The target was an ArpU family transcriptional regulator.

Target sequence, possibly a single domain: MLLFKEANVDKTASNVKEFLTNDYQKLCAIAGANIKSPAISGLPTAPPAGNSKETQITEVMWARDILRIINQSINACSADSRKILLGKMDFEKDYILQNDLGVSHTKFYSMLRFAYNEFADAFEYRGRPLLKNKADLHIYDQ

Starting nanobody, numbered sequentially along the chain: EVQLVESGGGLVQAGGSLRLSCVASGITVGTSLIAWYRQPPGNERDWVATIYFSSITYADSVKGRFTVSRDNAKNTLYLQMNSLEPEDTATYYCWDVIDDIWGQGTLVTVSS

All structures and changes in binding were computed, not measured.

The variant with aspartate in place of Thr50 was predicted to bind less avidly than the starting design, the first incumbent. This CDR2 threonine had only grazed target Ile35, and the variant could not be placed reliably. A charge may have been unwelcome beside that hydrophobic side chain.

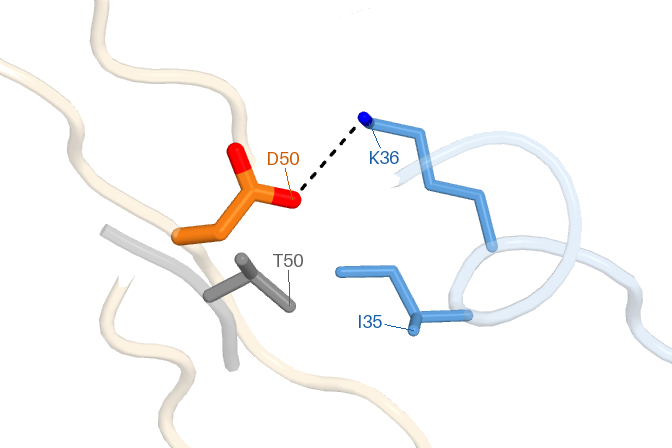
Aspartate in place of Thr50 near target Ile35 and Lys36, with the old side chain gray, the new one orange and target residues blue. Dashes in these pictures mark polar contacts in a single prediction; the description keeps to bonds found in a majority of the models.

For serine in place of Thr57 with threonine in place of Val97, the prediction was a loss. Thr57 had brushed target Lys36, while Val97 in CDR3 had rested against target Ile35 and Arg64. The variant's position was uncertain. Making the valine's contact more polar could have been costly, but the replacements were not separated.

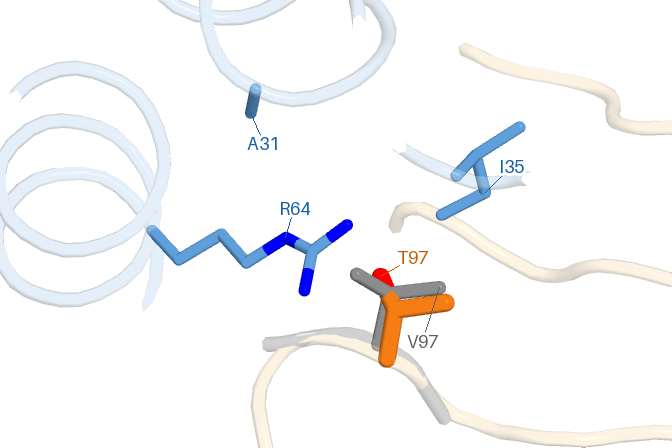
Threonine in place of Val97, with target Ala31, Ile35 and Arg64.

Aspartate in place of Ile98 strongly disfavored binding in the model. The isoleucine had lain against target Leu67 and Arg68, its backbone hydrogen-bonded to the arginine. No dependable complex emerged, suggesting that a carboxylate could not substitute for this nonpolar contact, even near a positive charge.

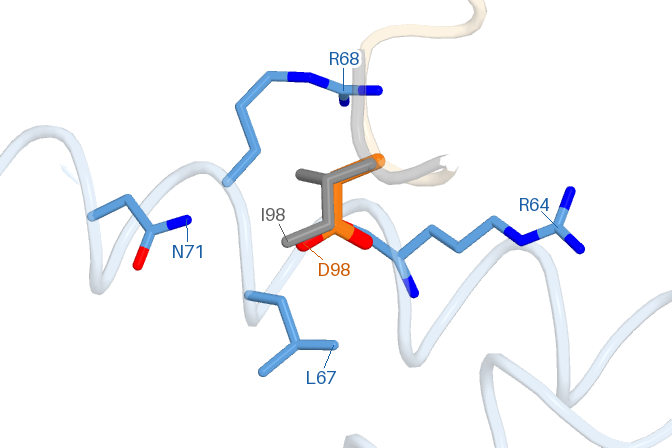
Aspartate in place of Ile98, overlaid on the earlier pose, with target Arg64, Leu67, Arg68 and Asn71.

With arginine in place of Asp99, the nanobody was expected to bind far less avidly. The aspartate had formed a salt bridge with target Arg68, so the replacement presumably brought like charges together. The binding geometry was left unresolved.

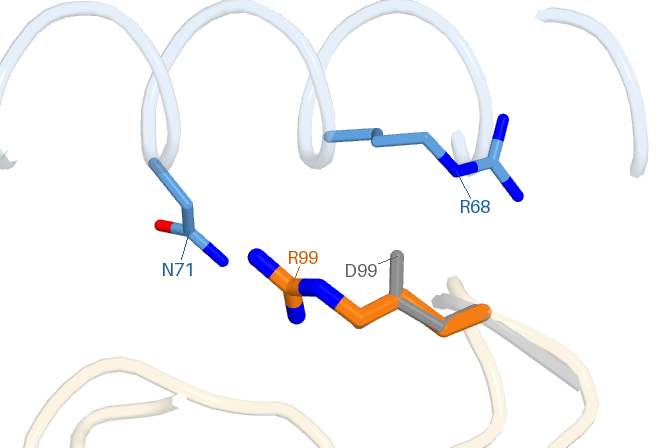
Arginine in place of Asp99, overlaid on the earlier pose, with target Arg68 and Asn71.

Threonine in place of Ser32 with tyrosine in place of Phe53 gave a predicted loss. Ser32 in CDR1 had lightly touched target Tyr24 and Asn71, and Phe53 in CDR2 had nestled against target Tyr24 and Met89. The variant lacked a reliable placement, and either enlarged side chain could have been responsible.

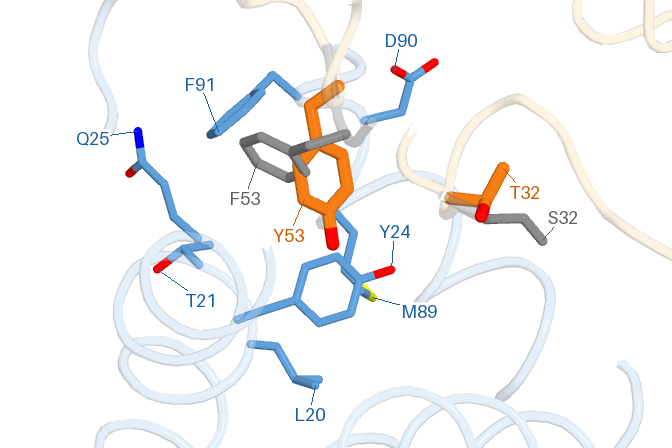
Threonine in place of Ser32 and tyrosine in place of Phe53, with target residues including Tyr24 and Met89.

Asparagine in place of Asp99 favored binding in the model and was carried forward in a new incumbent. The salt bridge with target Arg68 gave way to a slight contact with target Asn71, while nanobody Leu33 gained contact with target Cys28. The bridge was evidently dispensable, though the contacts did not clearly explain the gain.

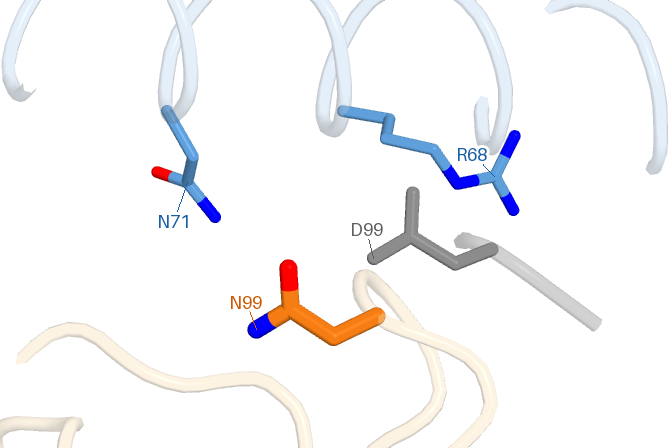
Asparagine in place of Asp99, with target Arg68 and Asn71.

The variant with tyrosine alone in place of Phe53 was predicted to bind far less avidly than this incumbent. The phenyl ring had sat among target Tyr24, Gln25 and Phe91, and adding a hydroxyl left no trustworthy pose. This largely nonpolar site may have offered the hydroxyl neither room nor a partner.

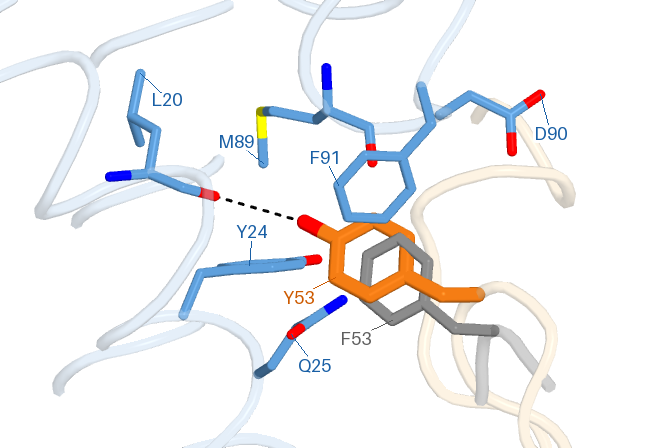
Tyrosine in place of Phe53, with target residues including Tyr24, Gln25 and Phe91.

The computed result for glutamine in place of Asn99 was a loss. Whereas asparagine had just reached target Asn71, the longer amide lay against target Arg68 and hydrogen-bonded to it. These added contacts did not account for the outcome.

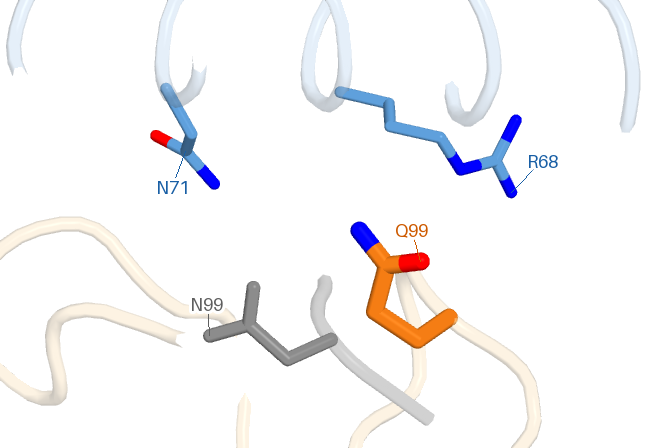
Glutamine in place of Asn99, with target Arg68 and Asn71.

Phenylalanine in place of Tyr52 strongly disfavored predicted binding. The CDR2 tyrosine had leaned on target Cys28 and Ala29, and without its hydroxyl the nanobody had no well-defined position. A polar group may have mattered here, although the tyrosine had shown no hydrogen bond to the target.

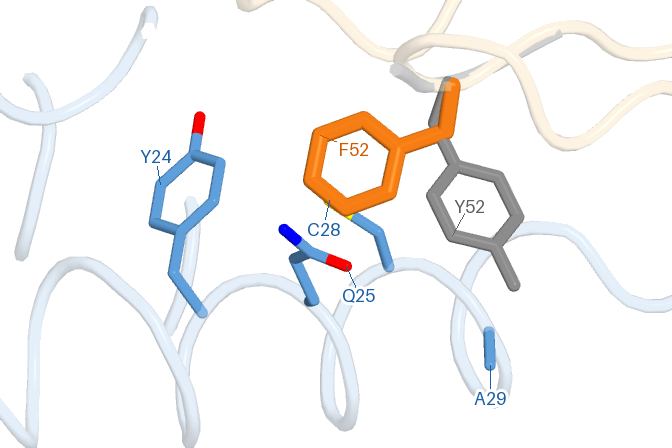
Phenylalanine in place of Tyr52, overlaid on the earlier pose, with target Tyr24, Gln25, Cys28 and Ala29.

With threonine in place of Tyr52, binding was expected to be much weaker. The ring that had covered target Cys28 and Ala29 was gone, and the complex was uncertain. A hydroxyl on a short, branched side chain apparently did not suffice.

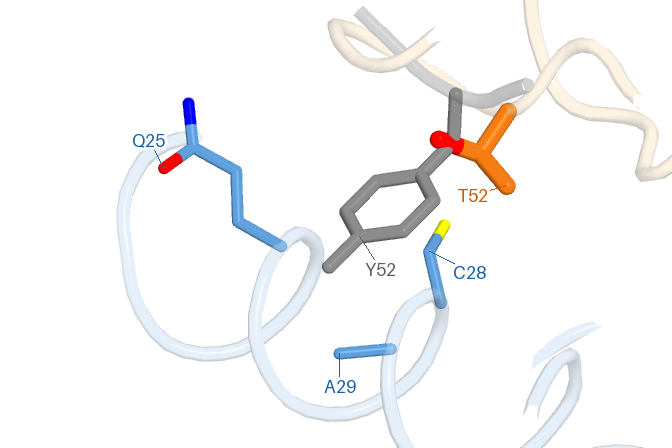
Threonine in place of Tyr52, with target Gln25, Cys28 and Ala29.

For arginine in place of Tyr52, the prediction was a large loss. The arginine only skimmed target Gln25, Cys28 and Gly32, and the nanobody shifted. Its Thr31 met target Ile74, and its Leu33 exchanged target Cys28 for Ile35. The long, charged side chain seemed poorly suited to this uncharged stretch of helix.

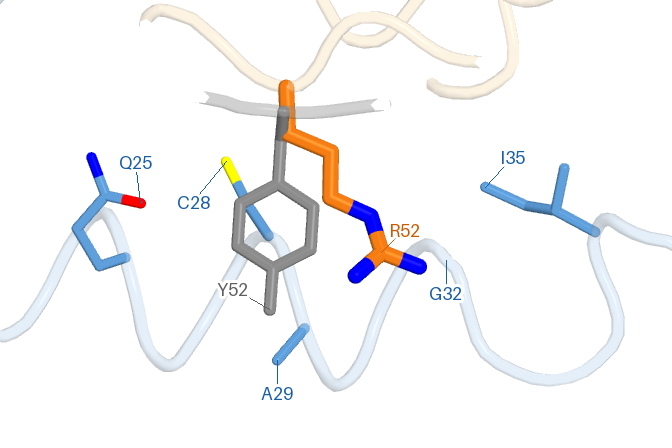
Arginine in place of Tyr52, with target residues including Gln25, Cys28 and Gly32.

Methionine in place of Ile98 heavily disfavored binding in the model. The isoleucine's contacts with target Leu67 and Arg68 could not be confirmed in the poorly defined complex. Since aspartate had also fared badly, the site probably depended on isoleucine's branched shape as well as its hydrophobicity.

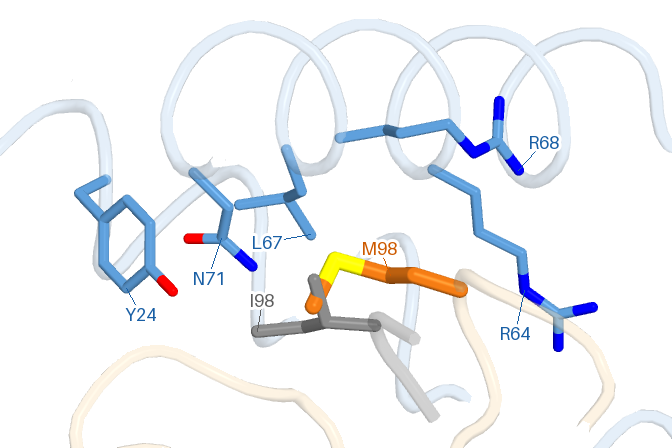
Methionine in place of Ile98, with target residues including Leu67 and Arg68.

The variant with tryptophan in place of Phe53 was predicted to bind far less avidly. The indole kept the contacts with target Tyr24, Gln25 and Phe91 and added Thr21 and Met89. The wider contact did not explain the loss, though the tyrosine result also hinted at little tolerance for anything larger than a phenyl ring.

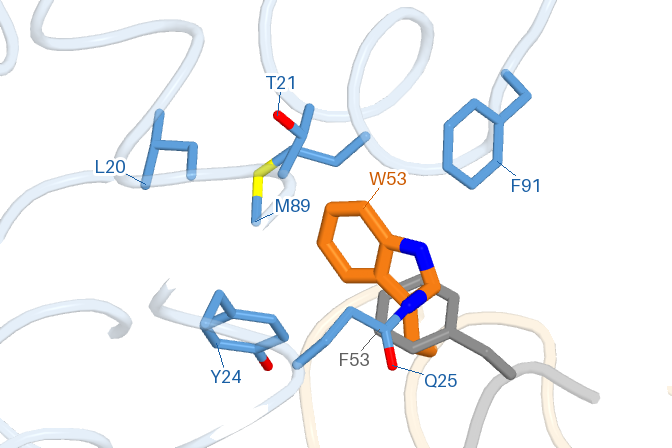
Tryptophan in place of Phe53, with target residues including Thr21, Tyr24, Met89 and Phe91.

Serine in place of Tyr52 with leucine in place of Phe53 yielded a computed loss. Serine made no lasting target contact, leucine met target Tyr24 and Met89 but not Gln25 or Phe91, and nanobody Leu33 left target Cys28. Removing both rings plausibly thinned the interface, but their separate effects were unknown.

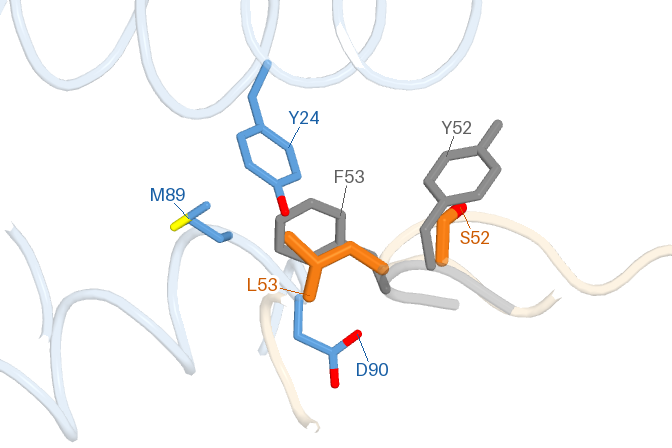
Serine in place of Tyr52 and leucine in place of Phe53, with target Tyr24, Met89 and Asp90 and the old binder overlaid on the new pose.

Isoleucine in place of Leu33 disfavored predicted binding. This CDR1 position kept its contacts with target Cys28 and Ala31 but lost Gly32. Branching nearer the backbone may have given a poorer fit over these small helical residues.

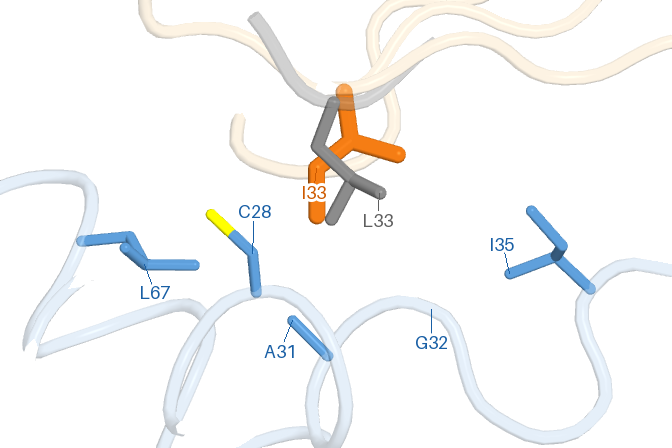
Isoleucine in place of Leu33, with target residues including Cys28, Ala31 and Gly32.

With methionine in place of Phe53 and leucine in place of Val97, the nanobody was expected to bind far less avidly. Phe53 had adjoined target Tyr24, Gln25 and Phe91, and Val97 had met target Arg64. Both replacements preserved hydrophobicity, so altered shape at either site may explain why no convincing pose remained.

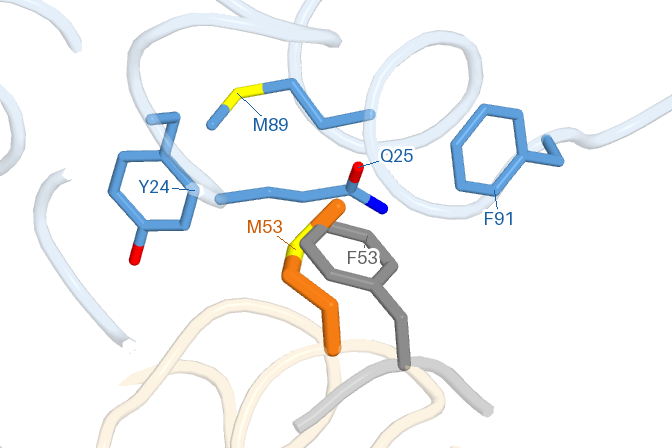
Methionine in place of Phe53, with target Tyr24, Gln25, Met89 and Phe91.

For arginine in place of Gly30 with lysine in place of Ser55, the prediction was a gain, and both entered the incumbent. Gly30 in CDR1 had scarcely reached target Asp90, whereas arginine lay along target Leu86 and formed salt bridges with Asp90 and Glu92. Lys55 grazed target Gln25, where serine had made no persistent target contact.

The nanobody also moved. Its Thr31 backbone switched its hydrogen bond from target Tyr24 to Asn71, its Tyr52 and Phe53 gained target Tyr24 and Leu86 respectively, and its Leu33 lost target Ala31. Charge complementarity was a plausible cause of the gain, but neither replacement was tested alone.

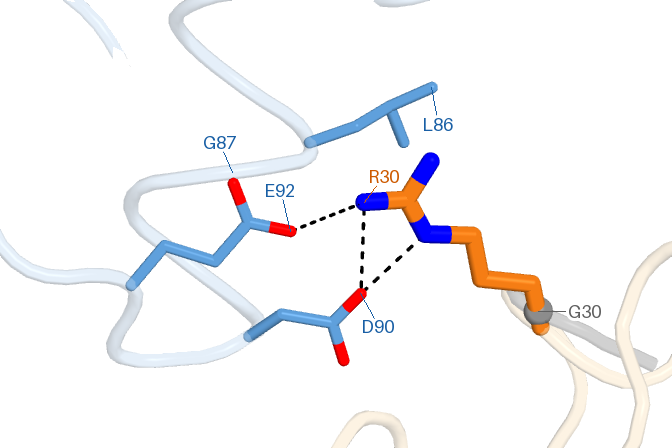
Arginine in place of Gly30, with target Leu86, Gly87, Asp90 and Glu92 and the old binder overlaid on the new pose.

Asparagine in place of Tyr52 favored binding in the model and was retained. In the shifted pose, tyrosine had spanned target Tyr24, Gln25 and Cys28, while asparagine met only Tyr24 and hydrogen-bonded to it. Nanobody Lys55 and Asn99 gained hydrogen bonds to target Gln25 and Arg68, respectively. The compact amide may have let these polar contacts settle, a benefit that could have depended on the preceding shift.

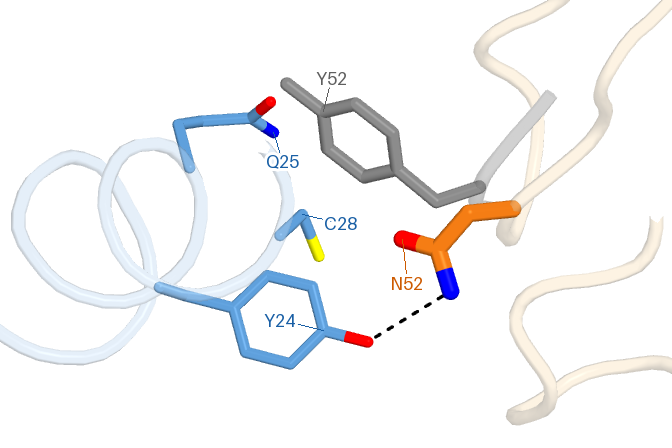
Asparagine in place of Tyr52, with target Tyr24, Gln25 and Cys28.

The best design overall carried Arg30, Asn52, Lys55 and Asn99. It had a confidently modelled interface and was predicted to bind far better than the starting nanobody.

Final sequence: EVQLVESGGGLVQAGGSLRLSCVASGITVRTSLIAWYRQPPGNERDWVATINFSKITYADSVKGRFTVSRDNAKNTLYLQMNSLEPEDTATYYCWDVINDIWGQGTLVTVSS

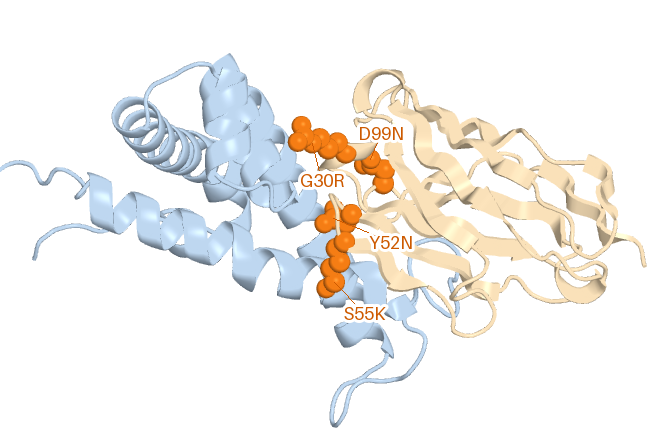
The final complex, with the target pale blue, the nanobody pale orange and side chains differing from the start as orange spheres.

The predictions favored a binder with closely fitted hydrophobic side chains: Phe53 against target Tyr24, Leu86 and Met89, and Ile98 against target Leu67 and Arg68. Leucine was preferred to isoleucine at nanobody position 33. Target Ile35 was enclosed by Val97 and the framework aromatics Tyr37, Trp47 and Trp95, although these three were never varied.

Around these contacts, the favored design met the target's acidic Asp90 and Glu92 with Arg30, supported at Asp90 by Ser54 and framework Arg70. Short, neutral amides at positions 52 and 99 hydrogen-bonded to target Tyr24 and Arg68, and Lys55 did so to target Gln25. The predictions argued against aspartate at nanobody positions 50 and 98, methionine at 98, arginine or glutamine at 99, larger rings at 53, and phenylalanine, threonine or arginine at 52.